# Mutation by mutation: a minibinder for a Brucella GntR-family regulator

The target is a transcriptional regulator of the GntR family from Brucella; the sequence used here may be only one domain of it.

Target sequence: MIEKSPNRSYIVVSFNERDIFELATLRTALEVMGARLALQRSYTSSALAAAIPAIASAAENRDLKSLAAADRRFHEILIECADHRRLLESYHALQDQIELAMLNVQKHELNIAGIADRHARLVALATNPDKFVEELSRHIREGMGVSDISVLI

Starting minibinder, 75 residues: QSMDFTVLVPIGDEYVVLIRNRYDLDSGSMTYEPSLERVSLSPAQRELAEYKYEMLLSFVERKGLPPPDISEYAQ

A model of the two together, with the target as the first chain:
Amino acid sequence: MIEKSPNRSYIVVSFNERDIFELATLRTALEVMGARLALQRSYTSSALAAAIPAIASAAENRDLKSLAAADRRFHEILIECADHRRLLESYHALQDQIELAMLNVQKHELNIAGIADRHARLVALATNPDKFVEELSRHIREGMGVSDISVLI
Amino acid sequence: QSMDFTVLVPIGDEYVVLIRNRYDLDSGSMTYEPSLERVSLSPAQRELAEYKYEMLLSFVERKGLPPPDISEYAQ
């Protein structure tokens, strides 16, 4: 529900915070598992790096539809590199809900100029799986608007 | 089971089309309830709203679903 107050700020009443929390934590579990499997494979770093130019180009051109698709594709590539059929099937079934939940995120900041660098930062950590999953978890929490306190436990 | 969510489509400087969306997880269908609202968005809010709308359009295209019809609010 949108607030029609004449105040200076826009207020959107999002759907159930419990649903967003559950989706964010489940997504994190699946992507962290996927990352640990994928990073054991020599081709993962270059496969992820190859997906960044599409993000950068879409951001530079302010092509928002392509940007959303390229961002989605980056995370799909990570899961595909895990080479784990049941994980991929579970991720795909969850991904629709994740995308729709992101439409309800209360965060107002969209940093288009920095989005490609944030993904490049992940790729740069590919040789350190522990750091990679730590950064990936933060990336997911920030992208879905989940507070650090709620997710950390 | 359904997911309910809202996107905003800016119309000029003083209006948005507020679209209430319901996605049915069981059937994979989407329903839309658009309405015109008088809301002033900051530049940052406008950018976020436009991105979210493009995310919705990307989602429905990928799922083979019809996009929302907001033609009655076209300028």
């Amino acid at each position: 529900m949108i607030e029609k107050s004449p105040n200076r700020s826009y207020i959107v009443v999002s759907f159930n915070e419990r649903d967003i929390f559950e989706l964010a934590t489940l997504r994190t579990a699946l992507e962290v598992m996927g990352a640990r499997l994928a990073l054991q494979r020599s081709y993962t770093s270059s496969a992820l790096a190859a997906a960044i130019p599409a993000i950068a180009s879409a951001a530079e051109n302010r092509d928002l539809k392509s940007l959303a698709a390229a961002d989605r594709r980056f995370h799909e590539i990570l899961i595909e590199c895990a080479d784990h059929r049941r994980l991929l099937e579970s991720y795909h079934a969850l991904q629709d809900q994740i995308e729709l939940a992101m439409l309800n995120v209360q965060k107002h900041e969209l940093n288009i100029a920095g989005i490609a660098d944030r993904h490049a930062r992940l790729v740069a950590l590919a040789t350190n799986p522990d750091k990679f999953v730590e950064e990936l978890s933060r990336h997911i929490r920030e992208g879905m608007g989940v507070s650090d306190i709620s997710v950390l436990i | 089971q359904s997911m309910d969510f809202t996107v905003l489509v800016p119309i000029g400087d003083e209006y948005v089309v507020l679209i209430r969306n319901r996605y049915d997880l069981d059937s994979g269908s989407m329903t839309y309830e658009p309405s015109l609202e008088r809301v002033s968005l900051s530049p940052a809010q406008r950018e976020l709203a436009e991105y979210k709308y493009e995310m919705l359009l990307s989602f429905v295209e990928r799922k083979g679903l019809p996009p929302p019809d907001i033609s009655e609010y076209a300028q």

Every structure and every outcome below is computed: the effect of each sequence change is inferred from how a structure prediction model scores the interface, and nothing has been measured.

## 1. Isoleucine at 25, tyrosine at 61

The first design puts isoleucine in place of Leu25, in a binder loop, and tyrosine in place of Glu61, on the binder's first helix. Together they leave predicted affinity about where it was, so the starting sequence remains the reference. Ile25 still rests against the target's Gln97, as Leu25 did. Glu61 forms a salt bridge with the target's Lys65, and Tyr61 has no lasting contact to replace it. The likely reading is that this one surface charge pair adds little here, though a small effect from either mutation could be hidden by the other.

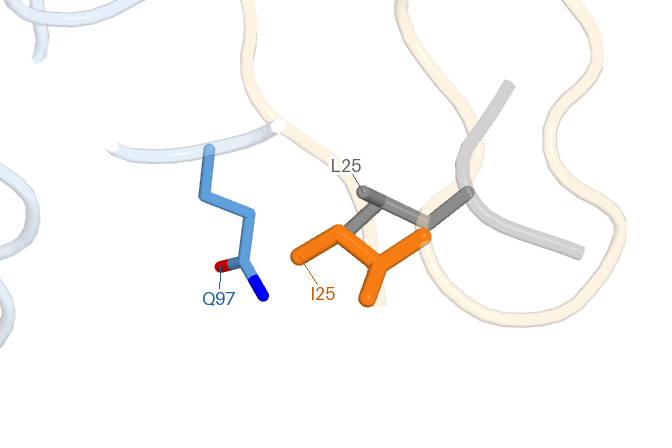
Isoleucine in place of the binder's Leu25, beside the target's Gln97; the old side chain is gray, the new one orange and the target's residues blue. Dashes in these pictures mark polar contacts in a single prediction; a bond that most other predictions lack is treated as absent in the text.

## 2. Alanine at 54

This design has alanine in place of Glu54, in the middle of the same helix. The mutation is favored by the calculation, and Ala54 becomes part of the reference. Glu54 lies against the target's Leu64 and Lys65, and the much smaller alanine still touches both. A plausible reason is that a small nonpolar side chain suits Leu64 better than a charged one, which gives up contact with water when it is held against a greasy neighbor. The gain comes even though the binder's Phe5 loses its contact with the target's Phe15.

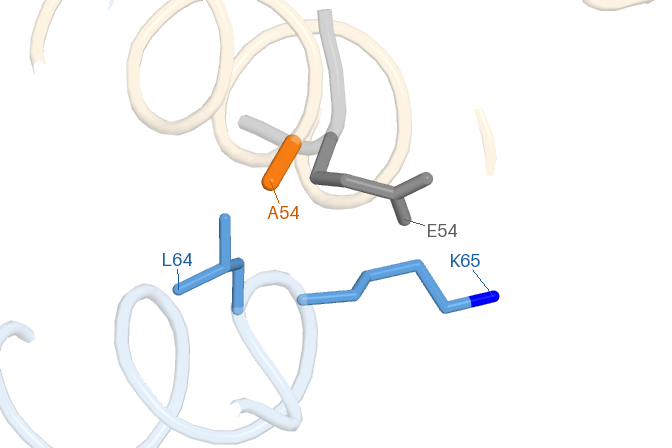
Alanine in place of the binder's Glu54, facing the target's Leu64 and Lys65.

## 3. Leucine at 59

Here leucine stands in place of Phe59, further along the helix. The computed effect is close to nil, and Phe59 stays in the reference. The phenylalanine lies against three target residues, Asp96, Glu99 and Leu100, while the leucine keeps only Leu100. Since the prediction hardly changes, the contact with Leu100 is probably the one that counts most, and either nonpolar side chain can make it.

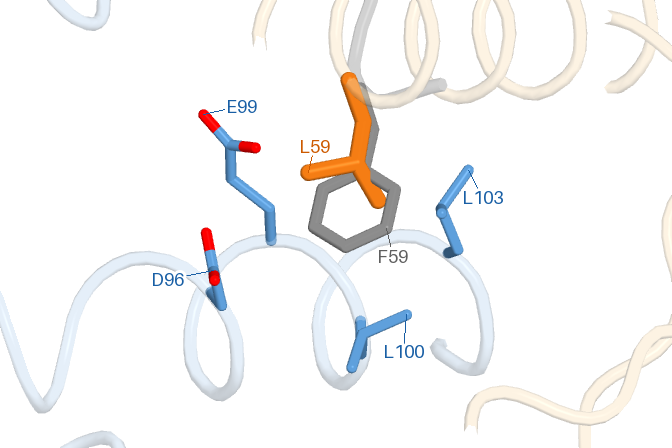
Leucine in place of the binder's Phe59, near the target's Asp96, Glu99, Leu100 and Leu103.

## 4. Phenylalanine at 73

Phenylalanine in place of Tyr73 removes one hydroxyl group from a loop near the end of the binder. The complex is predicted to be neither more nor less stable, and the reference is unchanged. Neither side chain has a steady contact with the target, which fits the flat result: a small change made away from the interface has little to act on.

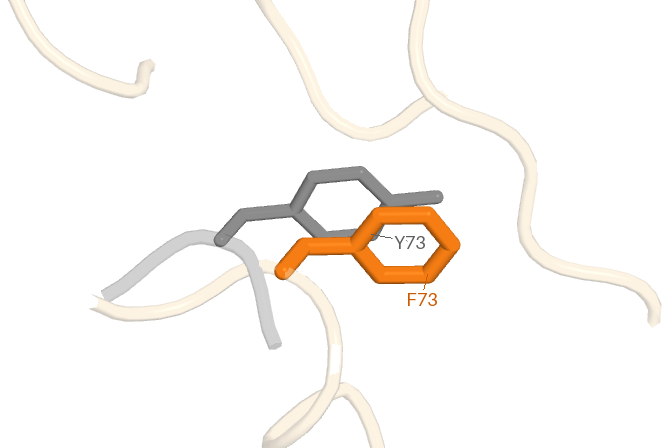
Phenylalanine in place of the binder's Tyr73, with no target residue close enough to be drawn.

## 5. Glutamate at 4

Glutamate in place of Asp4, on the binder's first strand, keeps the negative charge and lengthens the side chain. Predicted affinity holds steady, and Asp4 is retained. In the reference, Asp4 touches the target's Ser14, and its backbone hydrogen-bonds to the target's Asn104. With glutamate, the backbone hydrogen bond goes to the target's Asn16 instead. One hydrogen bond is exchanged for another, which may be why the two score alike.

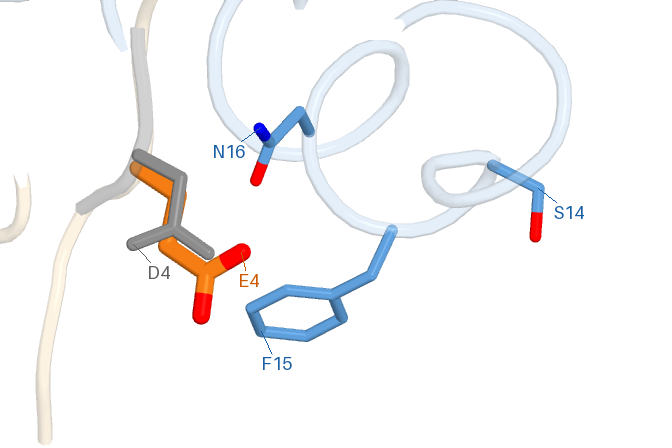
Glutamate in place of the binder's Asp4, near the target's Ser14, Phe15 and Asn16.

## 6. Aspartate at 58 and 61

Two helix positions change at once: aspartate in place of Ser58 and aspartate in place of Glu61. The pair is predicted to stabilize the complex, and both mutations join the reference. Ser58 has only glancing contact with the target, whereas Asp58 reaches Lys65 and forms a salt bridge with Arg72. Asp61 keeps the salt bridge to Lys65 that Glu61 had. Negative side chains are a natural match for this basic patch of the target, but the two mutations arrive together, so the gain can't be assigned to either one or to the new salt bridge. Nearby, the binder's Arg62 loses its salt bridge with the target's Asp96, and Lys63 loses some contact with the same residue.

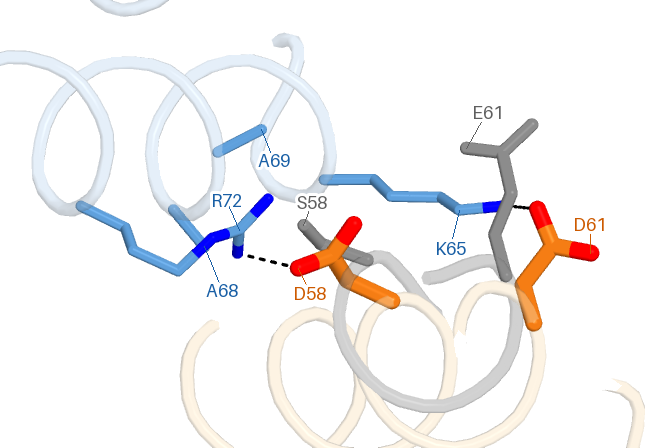
Aspartate in place of the binder's Ser58 and Glu61, near the target's Lys65, Ala68, Ala69 and Arg72.

## 7. Glycine at 21, arginine at 48

The next design combines glycine in place of Asn21, on the second strand, with arginine in place of Leu48, near the start of the helix. Predicted affinity increases, and the reference now carries both. Position 21 has no steady contact with the target before or after. At position 48, leucine and arginine both lie against the target's His108 and Leu110. Arginine may suit this edge because its long carbon chain can cover Leu110 while its charge stays near water. On the first strand, the binder's Met3, Thr6 and Val7 also pick up contacts with the target's Ala101, Asn104 and Leu103 respectively. Which mutation brings the benefit remains open.

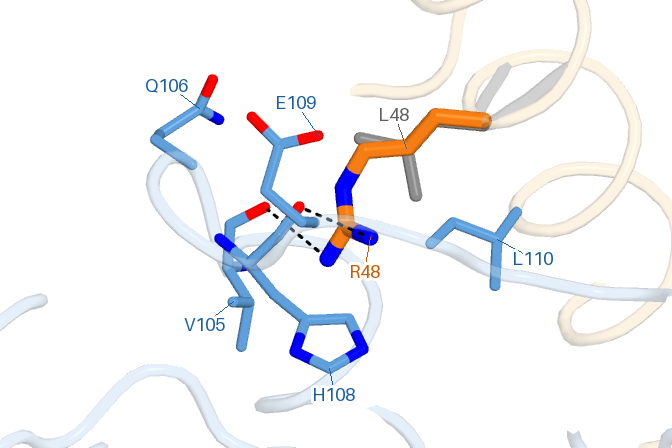
Arginine in place of the binder's Leu48, near the target's Val105, Gln106, His108, Glu109 and Leu110.

## 8. Alanine at 4, lysine at 48

This design places alanine at Asp4 and lysine at the new Arg48. The calculation sees no real difference, and the reference keeps Asp4 and Arg48. The hydrogen bond from the backbone of residue 4 to the target's Asn104 survives the loss of the aspartate side chain. Lys48 still covers the target's Leu110, and its side chain hydrogen-bonds to the backbone of His108. Lysine and arginine are both long and positively charged, so it is reasonable that they serve equally well here.

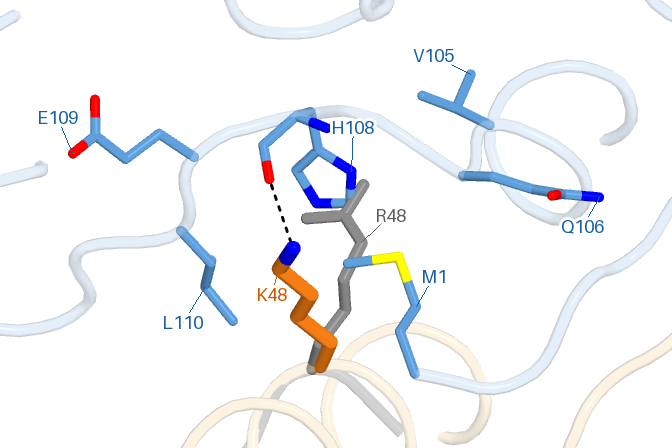
Lysine in place of the binder's Arg48, near the target's Met1, Val105, Gln106, His108, Glu109 and Leu110.

## 9. Isoleucine at 34

Isoleucine in place of Pro34 changes the binder's third strand. It is computed to be neutral, and the proline stays. Neither residue has a steady contact with the target, so the interface offers no reason for a shift in either direction.

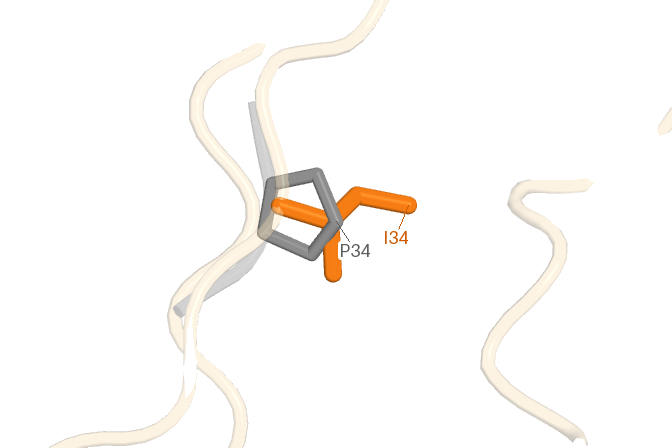
Isoleucine in place of the binder's Pro34, with no target residue close enough to be drawn.

## 10. Proline at 54

Position 54 returns, now with proline in place of Ala54. The mutation is disfavored by the calculation, and the alanine remains. Pro54 still touches the target's Leu64 and Lys65, so the local contacts don't explain the drop. The losses are elsewhere on the helix: the binder's Glu47 gives up its salt bridge with the target's Arg62 and its contact with Ile112, and Tyr51 no longer reaches Leu67. Proline commonly disrupts the middle of a helix, and that is the likely cause.

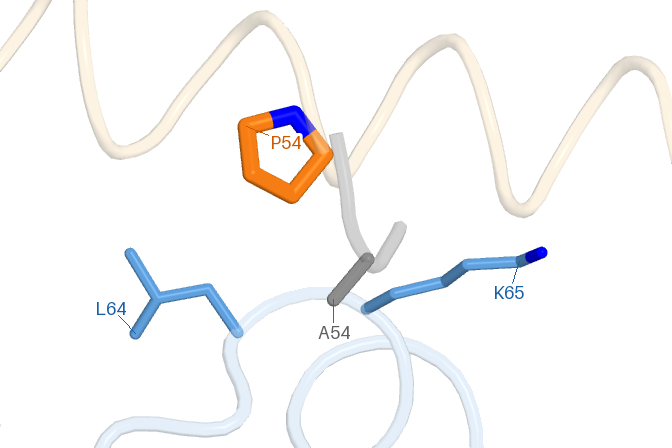
Proline in place of the binder's Ala54, facing the target's Leu64 and Lys65.

## 11. Asparagine at 4, serine at 52

Asparagine replaces Asp4, and serine replaces Lys52 on the helix. Taken together they are predicted to change almost nothing, and neither is adopted. The backbone of residue 4 keeps its hydrogen bond to the target's Asn104. Lys52 lies against the target's Leu103 and hydrogen-bonds through its side chain to the backbone of Val105; the short serine all but loses both. Arg48 gains contact with Val105, which may offset part of that loss. Several contacts made by the binder's Asp58, Arg62 and Lys63 also vanish without a visible cost.

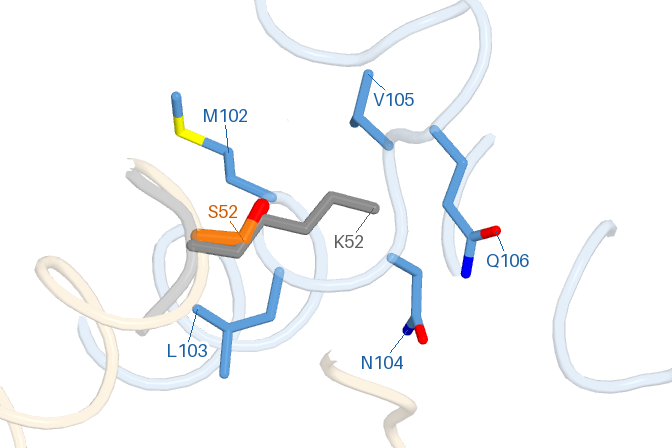
Serine in place of the binder's Lys52, near the target's Met102, Leu103, Asn104, Val105 and Gln106.

## 12. Methionine at 23, alanine at 58

Methionine takes the place of Tyr23, on the second strand, and alanine that of Asp58. This pair also scores level with the reference, which stays as it is. Met23 covers the target's Leu100 just as Tyr23 does. Ala58 gives up the salt bridge with the target's Arg72, but it also removes a negative charge sitting close to the target's Glu99. Those two effects may roughly cancel. The result cautions against crediting the earlier gain at positions 58 and 61 to the Arg72 salt bridge.

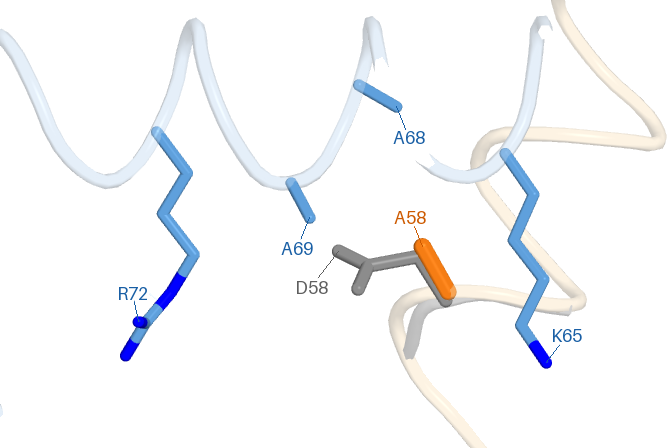
Alanine in place of the binder's Asp58, near the target's Lys65, Ala68, Ala69 and Arg72.

## 13. Lysine at 51

Lysine in place of Tyr51 swaps an aromatic ring at the center of the helix for a flexible, charged chain. Predicted affinity decreases, and Tyr51 is kept. The tyrosine lies against the target's Leu64, Leu67, Ala68 and Leu110; the lysine holds on to Leu110 alone. The probable reason is that a positive charge is poorly suited to a pocket lined with nonpolar side chains.

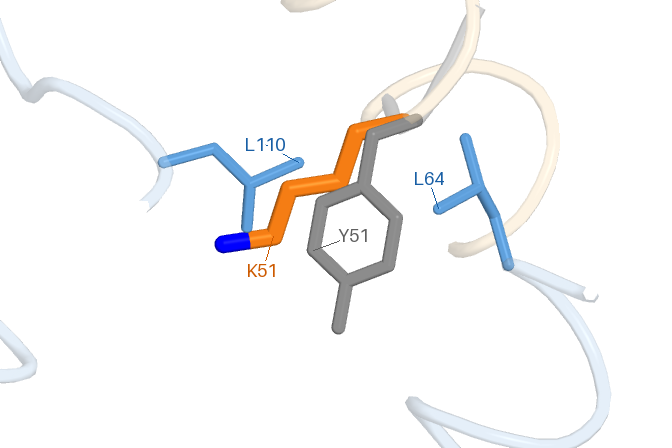
Lysine in place of the binder's Tyr51, near the target's Leu64 and Leu110, with the old binder laid onto the new pose.

## 14. Asparagine at 4, aspartate at 47

Asparagine at position 4 appears again, this time with aspartate in place of Glu47, near the start of the helix. The computed outcome is a tie, and the reference stands. Asn4 preserves the backbone hydrogen bond to the target's Asn104. Asp47 is one carbon shorter than glutamate and loses contact with the target's Leu110, yet it keeps Ile112 and the salt bridge with Arg62. Keeping the charge probably makes this a mild exchange.

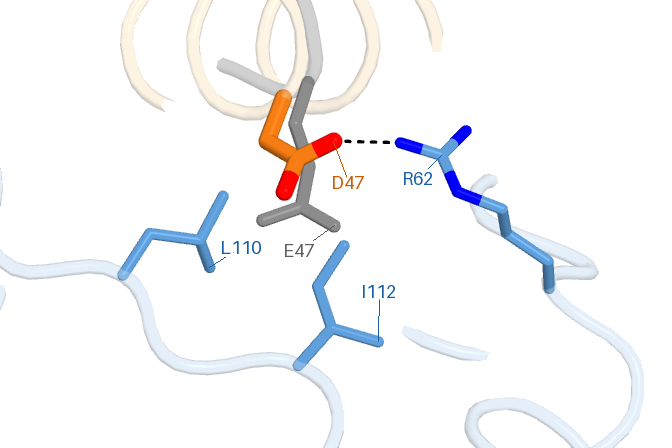
Aspartate in place of the binder's Glu47, near the target's Arg62, Leu110 and Ile112.

## 15. Glutamate at 51, leucine at 59

Glutamate replaces Tyr51 and leucine replaces Phe59. The combination is predicted to destabilize the complex severely, and it is dropped. Glu51 touches only the target's Leu64, and the binder shifts on the target's surface, with Ala54 losing both Leu64 and Lys65. Leu59 still reaches the target's Glu99 and Leu100. Leucine at 59 was neutral by itself in an earlier background, so the charge placed among nonpolar residues at 51 is the likelier culprit, although this design doesn't separate the two.

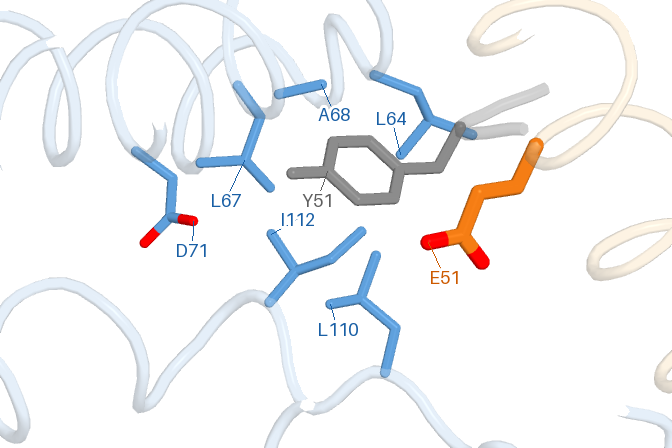
Glutamate in place of the binder's Tyr51, near the target's Leu64, Leu67, Ala68, Asp71, Leu110 and Ile112.

## 16. Phenylalanine at 51

Phenylalanine in place of Tyr51 keeps the ring and removes only the hydroxyl. The model rates the two as equals, and tyrosine stays. Phe51 touches the same four target residues: Leu64, Leu67, Ala68 and Leu110. This suggests that the nonpolar ring does the work and that the hydroxyl is dispensable.

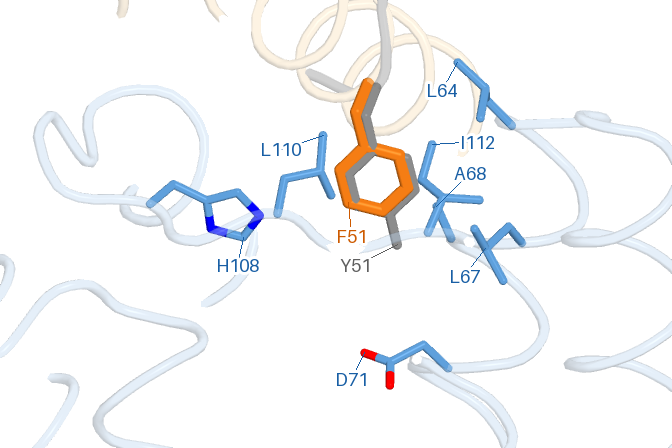
Phenylalanine in place of the binder's Tyr51, near the target's Leu64, Leu67, Ala68, Asp71, His108, Leu110 and Ile112.

## 17. Glutamine at 61

Glutamine in place of Asp61 takes away the negative charge but leaves a polar side chain. Predicted affinity barely moves, and the aspartate remains. Asp61 forms a salt bridge with the target's Lys65, while Gln61 makes a hydrogen bond to the same residue. A polar partner for that lysine seems to be enough in this setting.

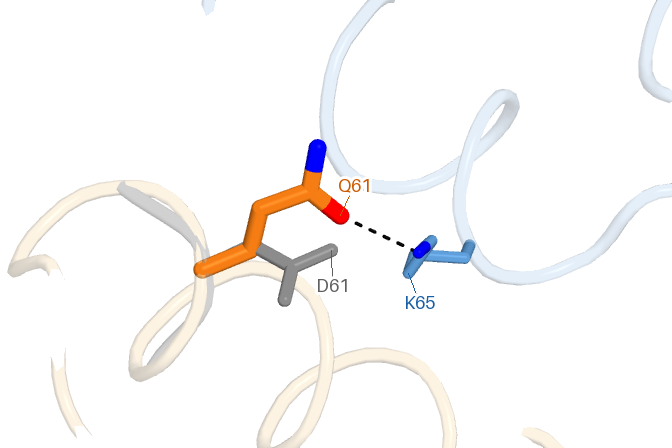
Glutamine in place of the binder's Asp61, near the target's Lys65, with the old binder laid onto the new pose.

## 18. Leucine at 47, histidine at 58

Leucine goes in for Glu47, and histidine for Asp58. As a pair they are computed to be neither favorable nor unfavorable, so the reference carries on. Leu47 loses the salt bridge with the target's Arg62 but still lies against Leu110 and Ile112, where a nonpolar side chain fits well. His58 keeps contact with the target's Ala69 and Arg72 without the salt bridge. Neither acidic side chain appears essential, unless one mutation is hiding the cost of the other.

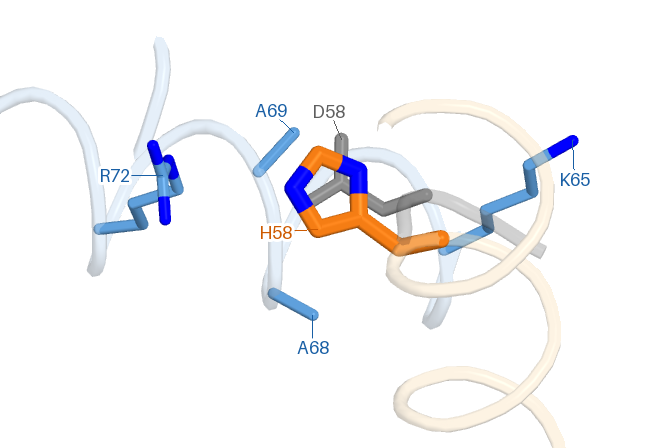
Histidine in place of the binder's Asp58, near the target's Lys65, Ala68, Ala69 and Arg72.

## 19. Leucine at 5, methionine at 61

Leucine in place of Phe5, on the first strand, is paired with methionine in place of Asp61. The two together are strongly disfavored by the calculation, and the reference is left alone. Phe5 lies against the target's Leu100 and Leu103, and Leu5 keeps only Leu103. Met61 has no steady contact with the target, so the salt bridge with Lys65 is gone. The smaller side chain at 5 may leave the nonpolar surface less well covered, but no design tests it alone, and the few lost contacts don't fully account for so large a drop.

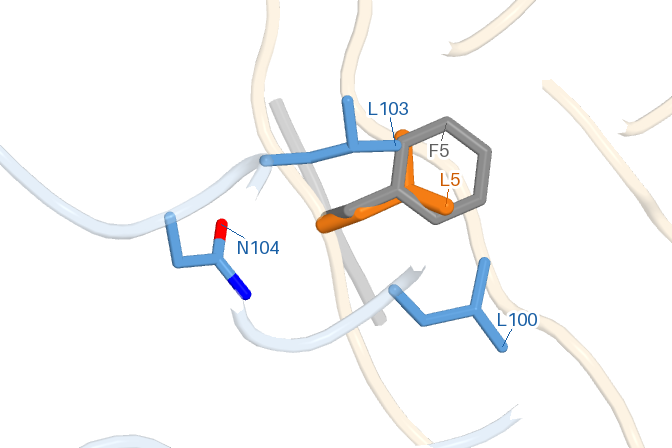
Leucine in place of the binder's Phe5, near the target's Leu100, Leu103 and Asn104.

## The final design

The best design overall is the reference that emerged from the seventh trial. It differs from the start by five mutations: glycine at 21, arginine at 48, alanine at 54, and aspartate at 58 and 61. Its predicted affinity is far better than that of the starting sequence.

Final sequence: QSMDFTVLVPIGDEYVVLIRGRYDLDSGSMTYEPSLERVSLSPAQRERAEYKYAMLLDFVDRKGLPPPDISEYAQ

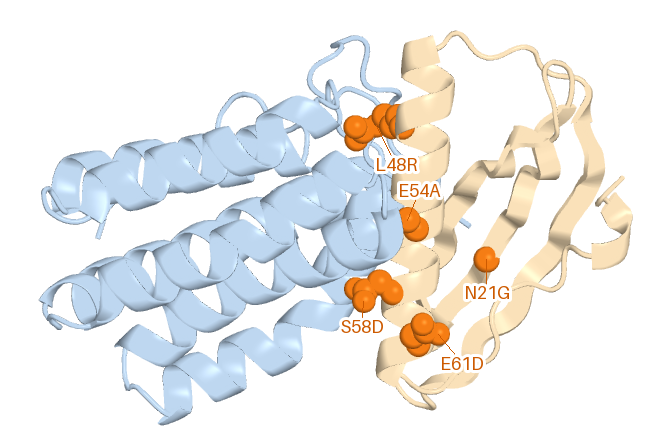
The whole final complex, with the target in pale blue, the binder in pale orange and the side chains that differ from the start as orange spheres.

## What this target wants from a binder

The predictions favor a binder helix that sets a nonpolar face against the target's Leu64, Leu67, Ala68 and Leu110. Position 51 is the clearest anchor. It wants an aromatic ring, and tyrosine and phenylalanine serve equally well. Lysine there is predicted to weaken the complex, and glutamate is part of one of the two worst designs. One turn along, position 54 favors small, nonpolar alanine over glutamate, while proline should be avoided, probably for the sake of the helix.

The second nonpolar area is the target's Leu100 and Leu103, met by the binder's Phe5, Tyr23 and Phe59. Phenylalanine at 5 looks worth keeping, though the evidence comes from a paired change. Positions 23 and 59 are more forgiving: methionine and leucine, respectively, still cover Leu100. Met3, Met55 and Leu56 also touch the target, but they were never varied, so their importance is unknown.

Around the edge, polar and charged side chains are at home, but few are predicted to be indispensable. A long, positively charged residue suits position 48, beside His108 and Leu110, with the caveat that arginine arrived together with glycine at 21. Aspartates at 58 and 61 came in as a favorable pair facing Lys65 and Arg72, yet alanine or histidine at 58, each tested with a second change, and glutamine at 61 score about the same. Positions 4, 47 and 52 also tolerate substitution.

The broad lesson is to secure the nonpolar contacts first, keep charges out of the pocket around position 51, and treat a single salt bridge at the rim as a possible bonus. Counting contacts isn't enough: several designs lose some at no predicted cost, and proline at 54 keeps its own yet scores worse.